Q: What chemical problem does this site on PilZ, a type IV fimbriae assembly protein from Acidithiobacillaceae, pose for a nanobody?

A: The binder has to hydrogen-bond to the backbone of an alanine-rich strand, cover a nonpolar patch and accommodate charged arginines. All structures and binding effects here are model predictions, not experimental measurements.

Q: The target sequence is: MELQAEAGGAAKALSVVLRDATAVQRYYMPNIKGGGVLVETLNLLPIGTEVLLMITLPDGQPRAPVMGKVVWVTPPDNREGRPPAIGVQFVNDRSGVLIRIQNALSGLPRNDGEVLSF

The starting nanobody is: QWQLVESGGGLVQAGGSLRLSCTASGFTFRIENMGWYRQTAGNEREWVALIFSDGSISYADSVKGRFTISRDNAKNTVYLQMNSLKPEDTAVYYCTALTELGDGNEIMLYWGQGTPVTVSS

Structure prediction before any mutation:
Amino acid sequence: MELQAEAGGAAKALSVVLRDATAVQRYYMPNIKGGGVLVETLNLLPIGTEVLLMITLPDGQPRAPVMGKVVWVTPPDNREGRPPAIGVQFVNDRSGVLIRIQNALSGLPRNDGEVLSF
Amino acid sequence: QWQLVESGGGLVQAGGSLRLSCTASGFTFRIENMGWYRQTAGNEREWVALIFSDGSISYADSVKGRFTISRDNAKNTVYLQMNSLKPEDTAVYYCTALTELGDGNEIMLYWGQGTPVTVSS
């Protein structure tokens, strides 16, 4: 296996704060493979854009980094009057953010815990 | 100008250990956390460990119990002690720093040049 280091860099990241179970329920996107989160923002990044998410959950655990990919953007006509937003799919969720989201929605850990394994 | 200087990578046999270090300097905004992410040959990027300014620590599930992140504030340096290494830990390891831009919804992620780690079977 051949690996090469790359030059350093900098990029914008997104802080996503889900303060309680209601916020988790509102912004969690259950229909996305591996899970995802809706982020209200005027910065409508193009579909396919990679972005770092730093997610705060209401479970008292440390903030979790997860790489994401933009998979949805508010439609241009915005007929429903929704706030501008992007939908971000989690990529390789090694921090276990999806399980922590599911626990926050239930109020208790899932009995079997097997919905996702990280 | 900001700098993140990583070192400590190399070739090691499975079951072995390595210690990575990263020194930060030249940042204009306060660093909210520092840590490590890695990129494998298959281009998977994943977070490994973070240490926050308040001392809290986050690990990826795949490294819990094997890797330890620590900080030397006097040297502005973070370390990643990697024990019980497995071939799947083979990756380029990047030191990271996150700074806030003031409003809390937008942050800047910085990463260094990376230090390759190869774990042979």

How are changes compared?

A: Each round is judged against the reference, the best design so far. Numbering runs sequentially along each chain, without an antibody scheme.

Q: The binder's Met108, in CDR3, rests against target Ala11 and Lys12. Is M108Y harmful or helpful?

A: Neither, the predictions suggest, so the start remains the reference. Tyrosine keeps only the Lys12 contact, while binder Trp111 gains a hydrogen bond to the backbone of target Ala7.

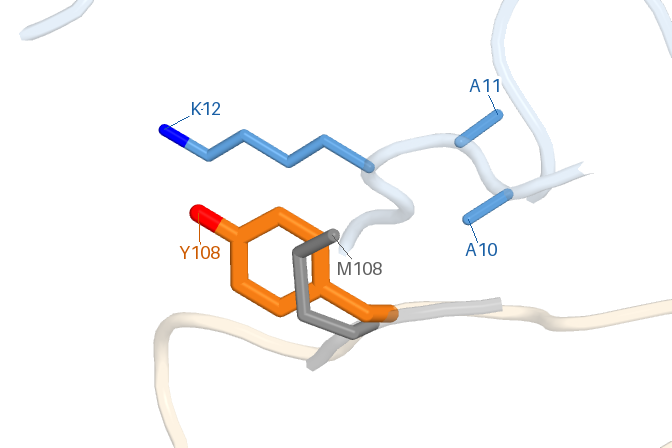
M108Y beside target Ala10, Ala11 and Lys12, with the old side chain gray, the new one orange and target residues blue. In every panel, a dashed line is a polar contact in that particular model; a bond that most other predictions lack is treated as absent in the text.

Q: Binder Gly104, also in CDR3, has no steady target contact. Does G104Y favor or disfavor binding?

A: It is predicted to do neither, and glycine stays. Tyrosine finds no lasting partner either, which may explain this, although binder Ile107 and Met108 pick up target Leu14 and Ala10, respectively.

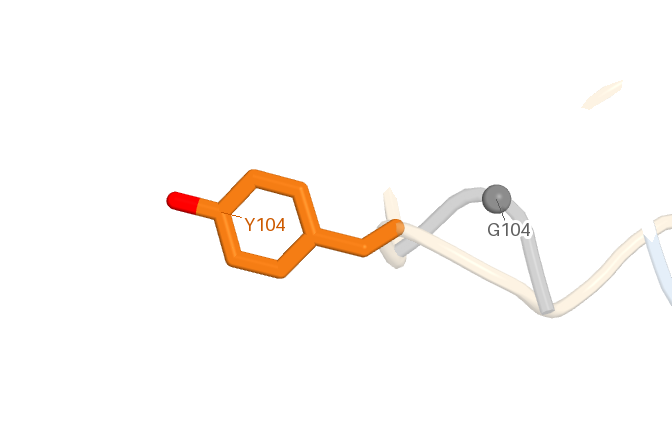
G104Y, with the old binder laid onto the new pose and no target residue close enough to draw.

Q: In CDR2, binder Leu50 lies against target Met54 and Pro65. Rate L50S as positive, negative or null for affinity.

A: Negative, most likely, so leucine stays. The model cannot place this variant reliably, leaving its contacts uncertain. A small polar serine plausibly covers these nonpolar residues poorly.

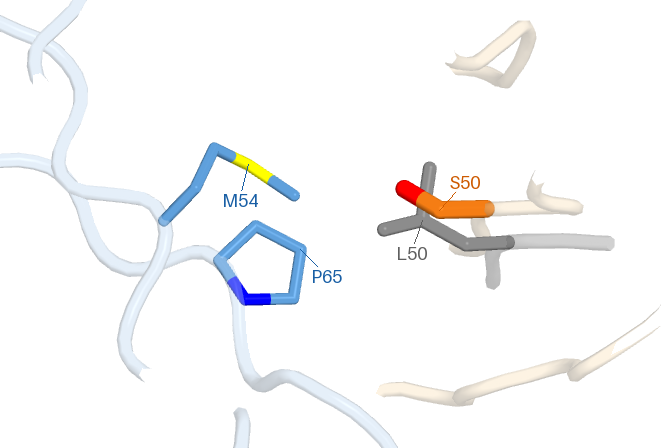
L50S beside target Met54 and Pro65.

Q: Binder Ser58, in CDR2, only grazes target Pro62, Arg63 and Pro65. True or false: S58N would favor binding.

A: True, as modelled, and S58N enters the reference. Asparagine hydrogen-bonds to the backbone of target Arg63, and binder Met108 gains contact with target Ala10. The longer amide probably spans a gap that serine's hydroxyl cannot.

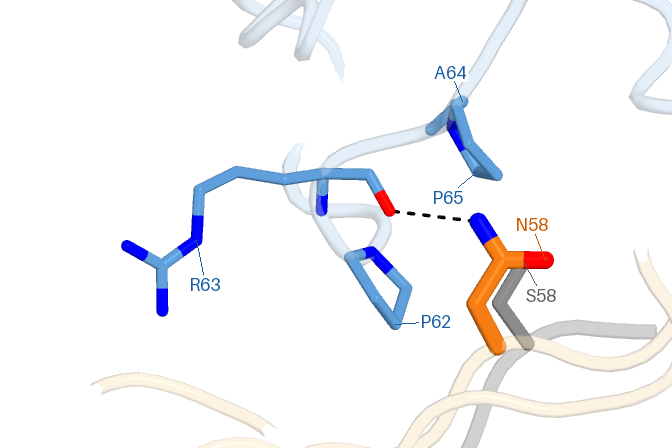
S58N beside target Pro62, Arg63, Ala64 and Pro65.

Q: Binder Leu98, in CDR3, presses on target Met54. Could L98V cost the binder some grip?

A: No, the predicted grip tightens, and L98V is carried forward too. Valine hardly reaches Met54, so the contacts do not explain the gain. A smaller side chain might relieve crowding.

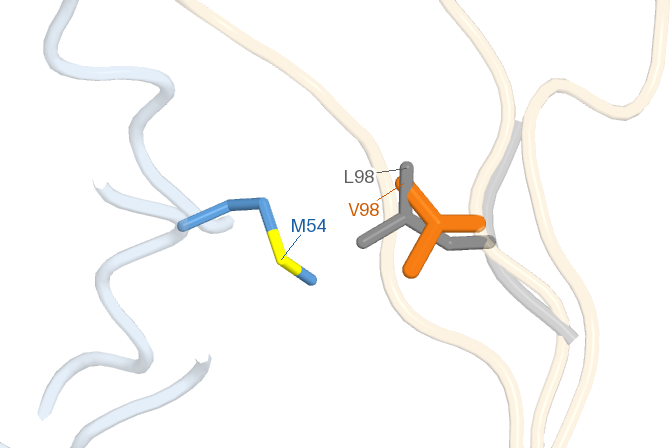
L98V beside target Met54.

Q: In CDR3, binder Leu109 pairs its backbone with target Ala11 and touches target Leu52. Does L109M make it bind better?

A: No, it is expected to bind worse, and leucine stays. Methionine keeps both interactions, so the cause is unclear; its more flexible chain may cost more to hold in place.

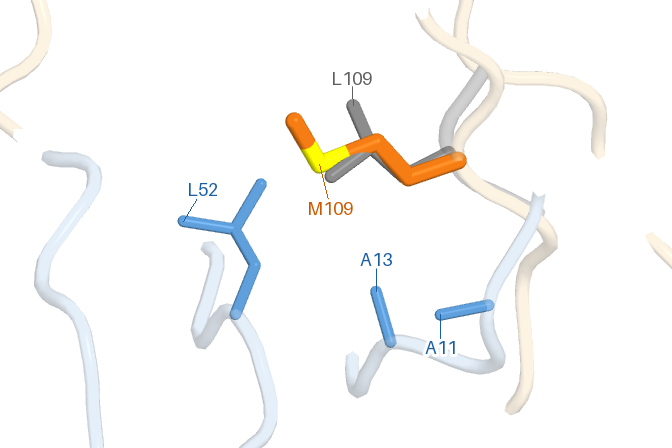
L109M beside target Ala11, Ala13 and Leu52.

Q: Binder Met108 now lies along target Ala10, Ala11 and Lys12. Is M108I harmful or helpful?

A: Harmful, going by the prediction, so it is dropped. Isoleucine merely brushes the two alanines and loses Lys12. In this reference, the shorter, branched side chain seems to follow the strand less well.

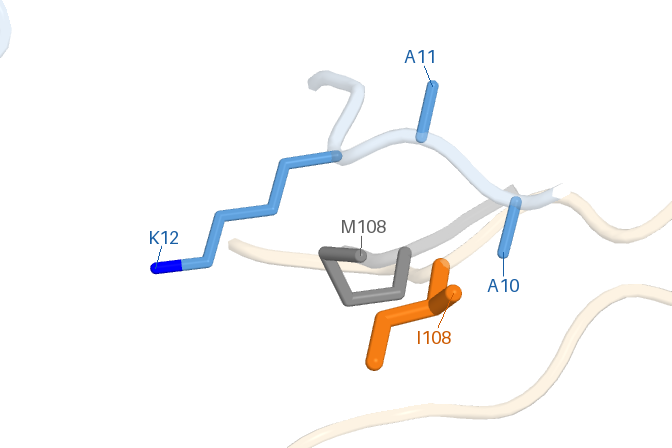
M108I beside target Ala10, Ala11 and Lys12.

Q: Binder Asp54, in CDR2, forms a salt bridge with target Arg63. Comment on whether D54L favors or disfavors binding.

A: It strongly disfavors predicted binding, and aspartate stays. Leucine has no stable target contact. Binder Asn58 also loses target Pro62, and binder Asn105 its hydrogen bond to the backbone of target Glu40. Binder Glu106 gains a salt bridge with target Lys12 and binder Ile107 reaches target Met54, but the combined losses apparently weigh more.

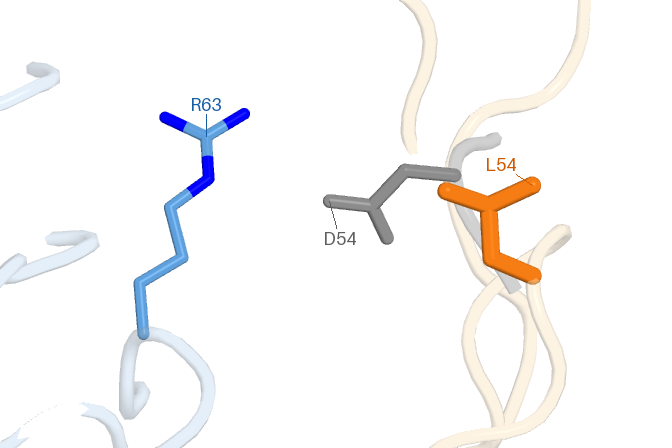
D54L beside target Arg63.

Q: In CDR3, binder Ile107 pairs its backbone with target Ala13 and sits against that residue and Leu14. How does I107M rate for affinity: positive, negative or null?

A: Positive, by a large computed margin, and it joins the reference. Methionine keeps those interactions and extends to target Ser15 and Met54. Binder Asn105 adds a hydrogen bond to the backbone of target Ser15, binder Glu106 meets target Asn43, and binder Met108 loses target Ala10. The long, flexible side chain probably helps by linking the strand to the nonpolar patch.

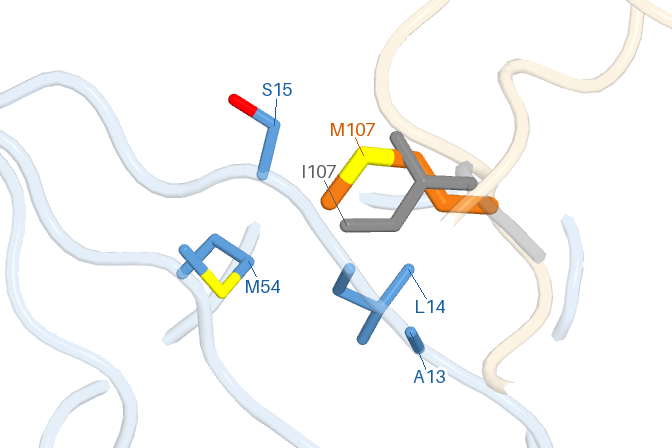
I107M beside target Ala13, Leu14, Ser15 and Met54.

Q: That leaves binder Met108 on target Ala11 and Lys12. True or false: against this reference, M108I would favor binding.

A: False; predicted binding is about the same, and methionine stays. Isoleucine only skims target Ala10, Ala11 and Ala13. Its cost seems to depend on its neighbors, perhaps because methionine now has less contact to lose.

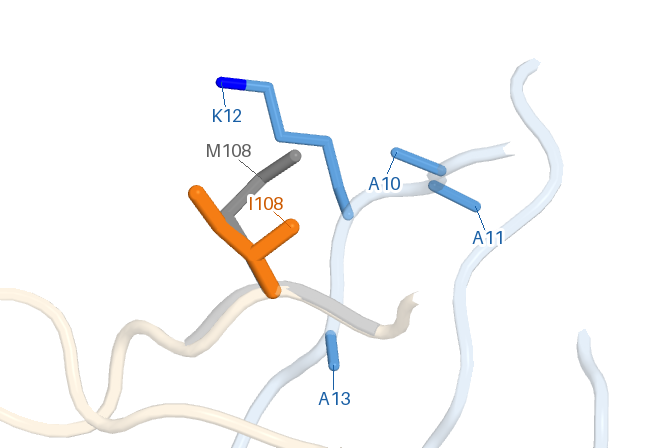
M108I beside target Ala10, Ala11, Lys12 and Ala13.

Q: Binder Tyr110, in CDR3, leans on target Ala10. Could Y110Q loosen the grip?

A: Yes, the modelled grip loosens greatly, so tyrosine stays. Glutamine makes only glancing contact with target Leu3. In the binder's framework, Glu44 loses its salt bridge with target Arg94, Trp47 trades target Leu52 for Ser95, and Trp111 loses target Gly8. The ring may therefore steady the wider interface.

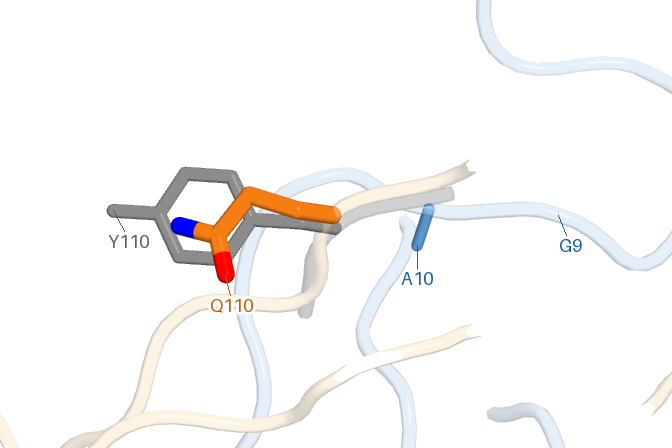
Y110Q beside target Gly9 and Ala10.

Q: Binder Glu106, in CDR3, touches target Asn43. Quick question: does E106D improve binding?

A: No, computed binding stays about level, and glutamate remains. Aspartate hydrogen-bonds to target Thr41 instead, apparently an even trade that preserves the charge.

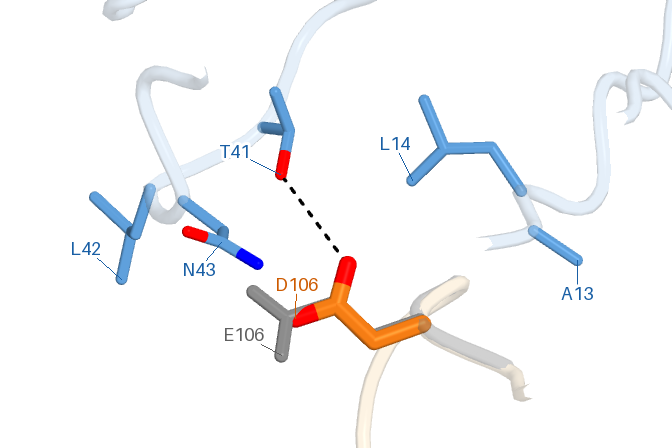
E106D beside target Ala13, Leu14, Thr41, Leu42 and Asn43.

Q: Back at binder Asp54, with its salt bridge to target Arg63, is D54Y harmful or helpful?

A: Neither, according to the model, and the reference holds. Tyrosine scarcely touches Arg63, while binder Glu106 gains a hydrogen bond to target Asn43. The bridge thus looks dispensable here, and its loss alone may not explain the leucine result, though that came against an earlier reference.

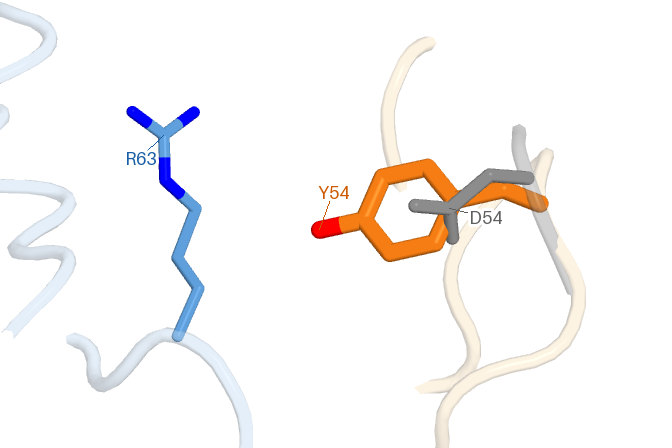
D54Y beside target Arg63.

Q: Binder Tyr110 still rests on target Ala10. Would Y110I favor or disfavor binding?

A: It disfavors binding in the prediction and is set aside. Isoleucine just grazes target Gly9 and Ala10. Binder Trp2 loses target Gly9, and binder Asn105 loses both its packing against target Ser15 and its hydrogen bond to the backbone of target Glu40. Nonpolar character alone seems unable to replace the broad ring.

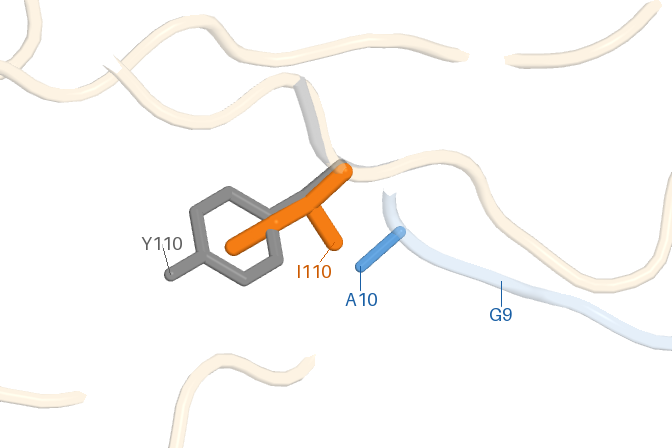
Y110I beside target Gly9 and Ala10.

Q: Binder Leu109 has its backbone bond to target Ala11 and its contact with target Leu52. Rate L109F as positive, negative or null.

A: Null for predicted affinity, so leucine stays. Phenylalanine keeps both and adds packing against target Ala11 and Met67, while binder Glu44 reaches target Asn92. There appears to be room for a ring, but no net reward.

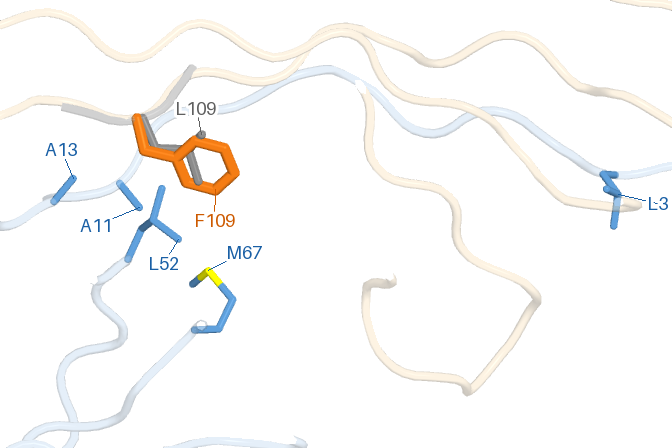
L109F beside target Leu3, Ala11, Ala13, Leu52 and Met67.

Q: Binder Leu50 still covers target Met54 and Pro65. True or false: L50I would favor binding.

A: False; it is expected to disfavor binding and is not kept. Isoleucine touches the same pair, while binder Asn58 shifts from target Pro62 to Pro65. Since both serine and isoleucine fall short, leucine's shape probably matters as well as its nonpolar character.

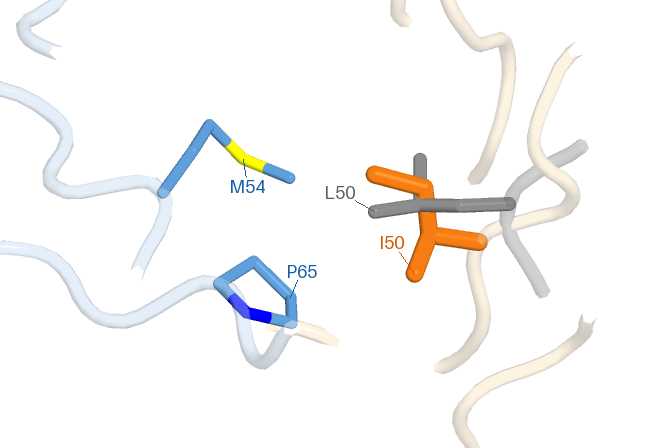
L50I beside target Met54 and Pro65.

Q: Which design ranks best overall?

A: The one carrying S58N, L98V and I107M, predicted to bind far better than the start: QWQLVESGGGLVQAGGSLRLSCTASGFTFRIENMGWYRQTAGNEREWVALIFSDGSINYADSVKGRFTISRDNAKNTVYLQMNSLKPEDTAVYYCTAVTELGDGNEMMLYWGQGTPVTVSS

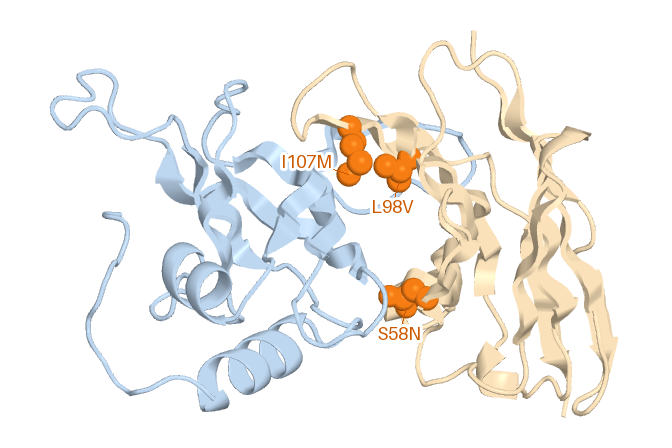
The whole final complex, with the target pale blue, the binder pale orange and the side chains changed by S58N, L98V and I107M as orange spheres.

Q: What does this target want from a binder?

A: The predictions favor backbone pairing along the target strand, with binder Asn105, Met107, Leu109 and Trp111 bonded to target Ser15, Ala13, Ala11 and Gly9, respectively. Binder Trp47, Leu50 and Phe52 cover the nonpolar patch of target Leu52, Met54 and Pro65, while acidic binder residues meet target Arg63 and Arg94.

On the binder, they favor a long, flexible nonpolar side chain at 107, an amide that reaches the target backbone at 58, the smaller valine at 98, leucine at 50, tyrosine at 110, and leucine or phenylalanine at 109. They tolerate tyrosine at 54, 104 or 108 and aspartate at 106, without benefit.

They argue against serine or isoleucine at 50, methionine at 109, isoleucine at 110 and, depending on its neighbors, isoleucine at 108. The heaviest predicted penalties fall on leucine at 54 and glutamine at 110.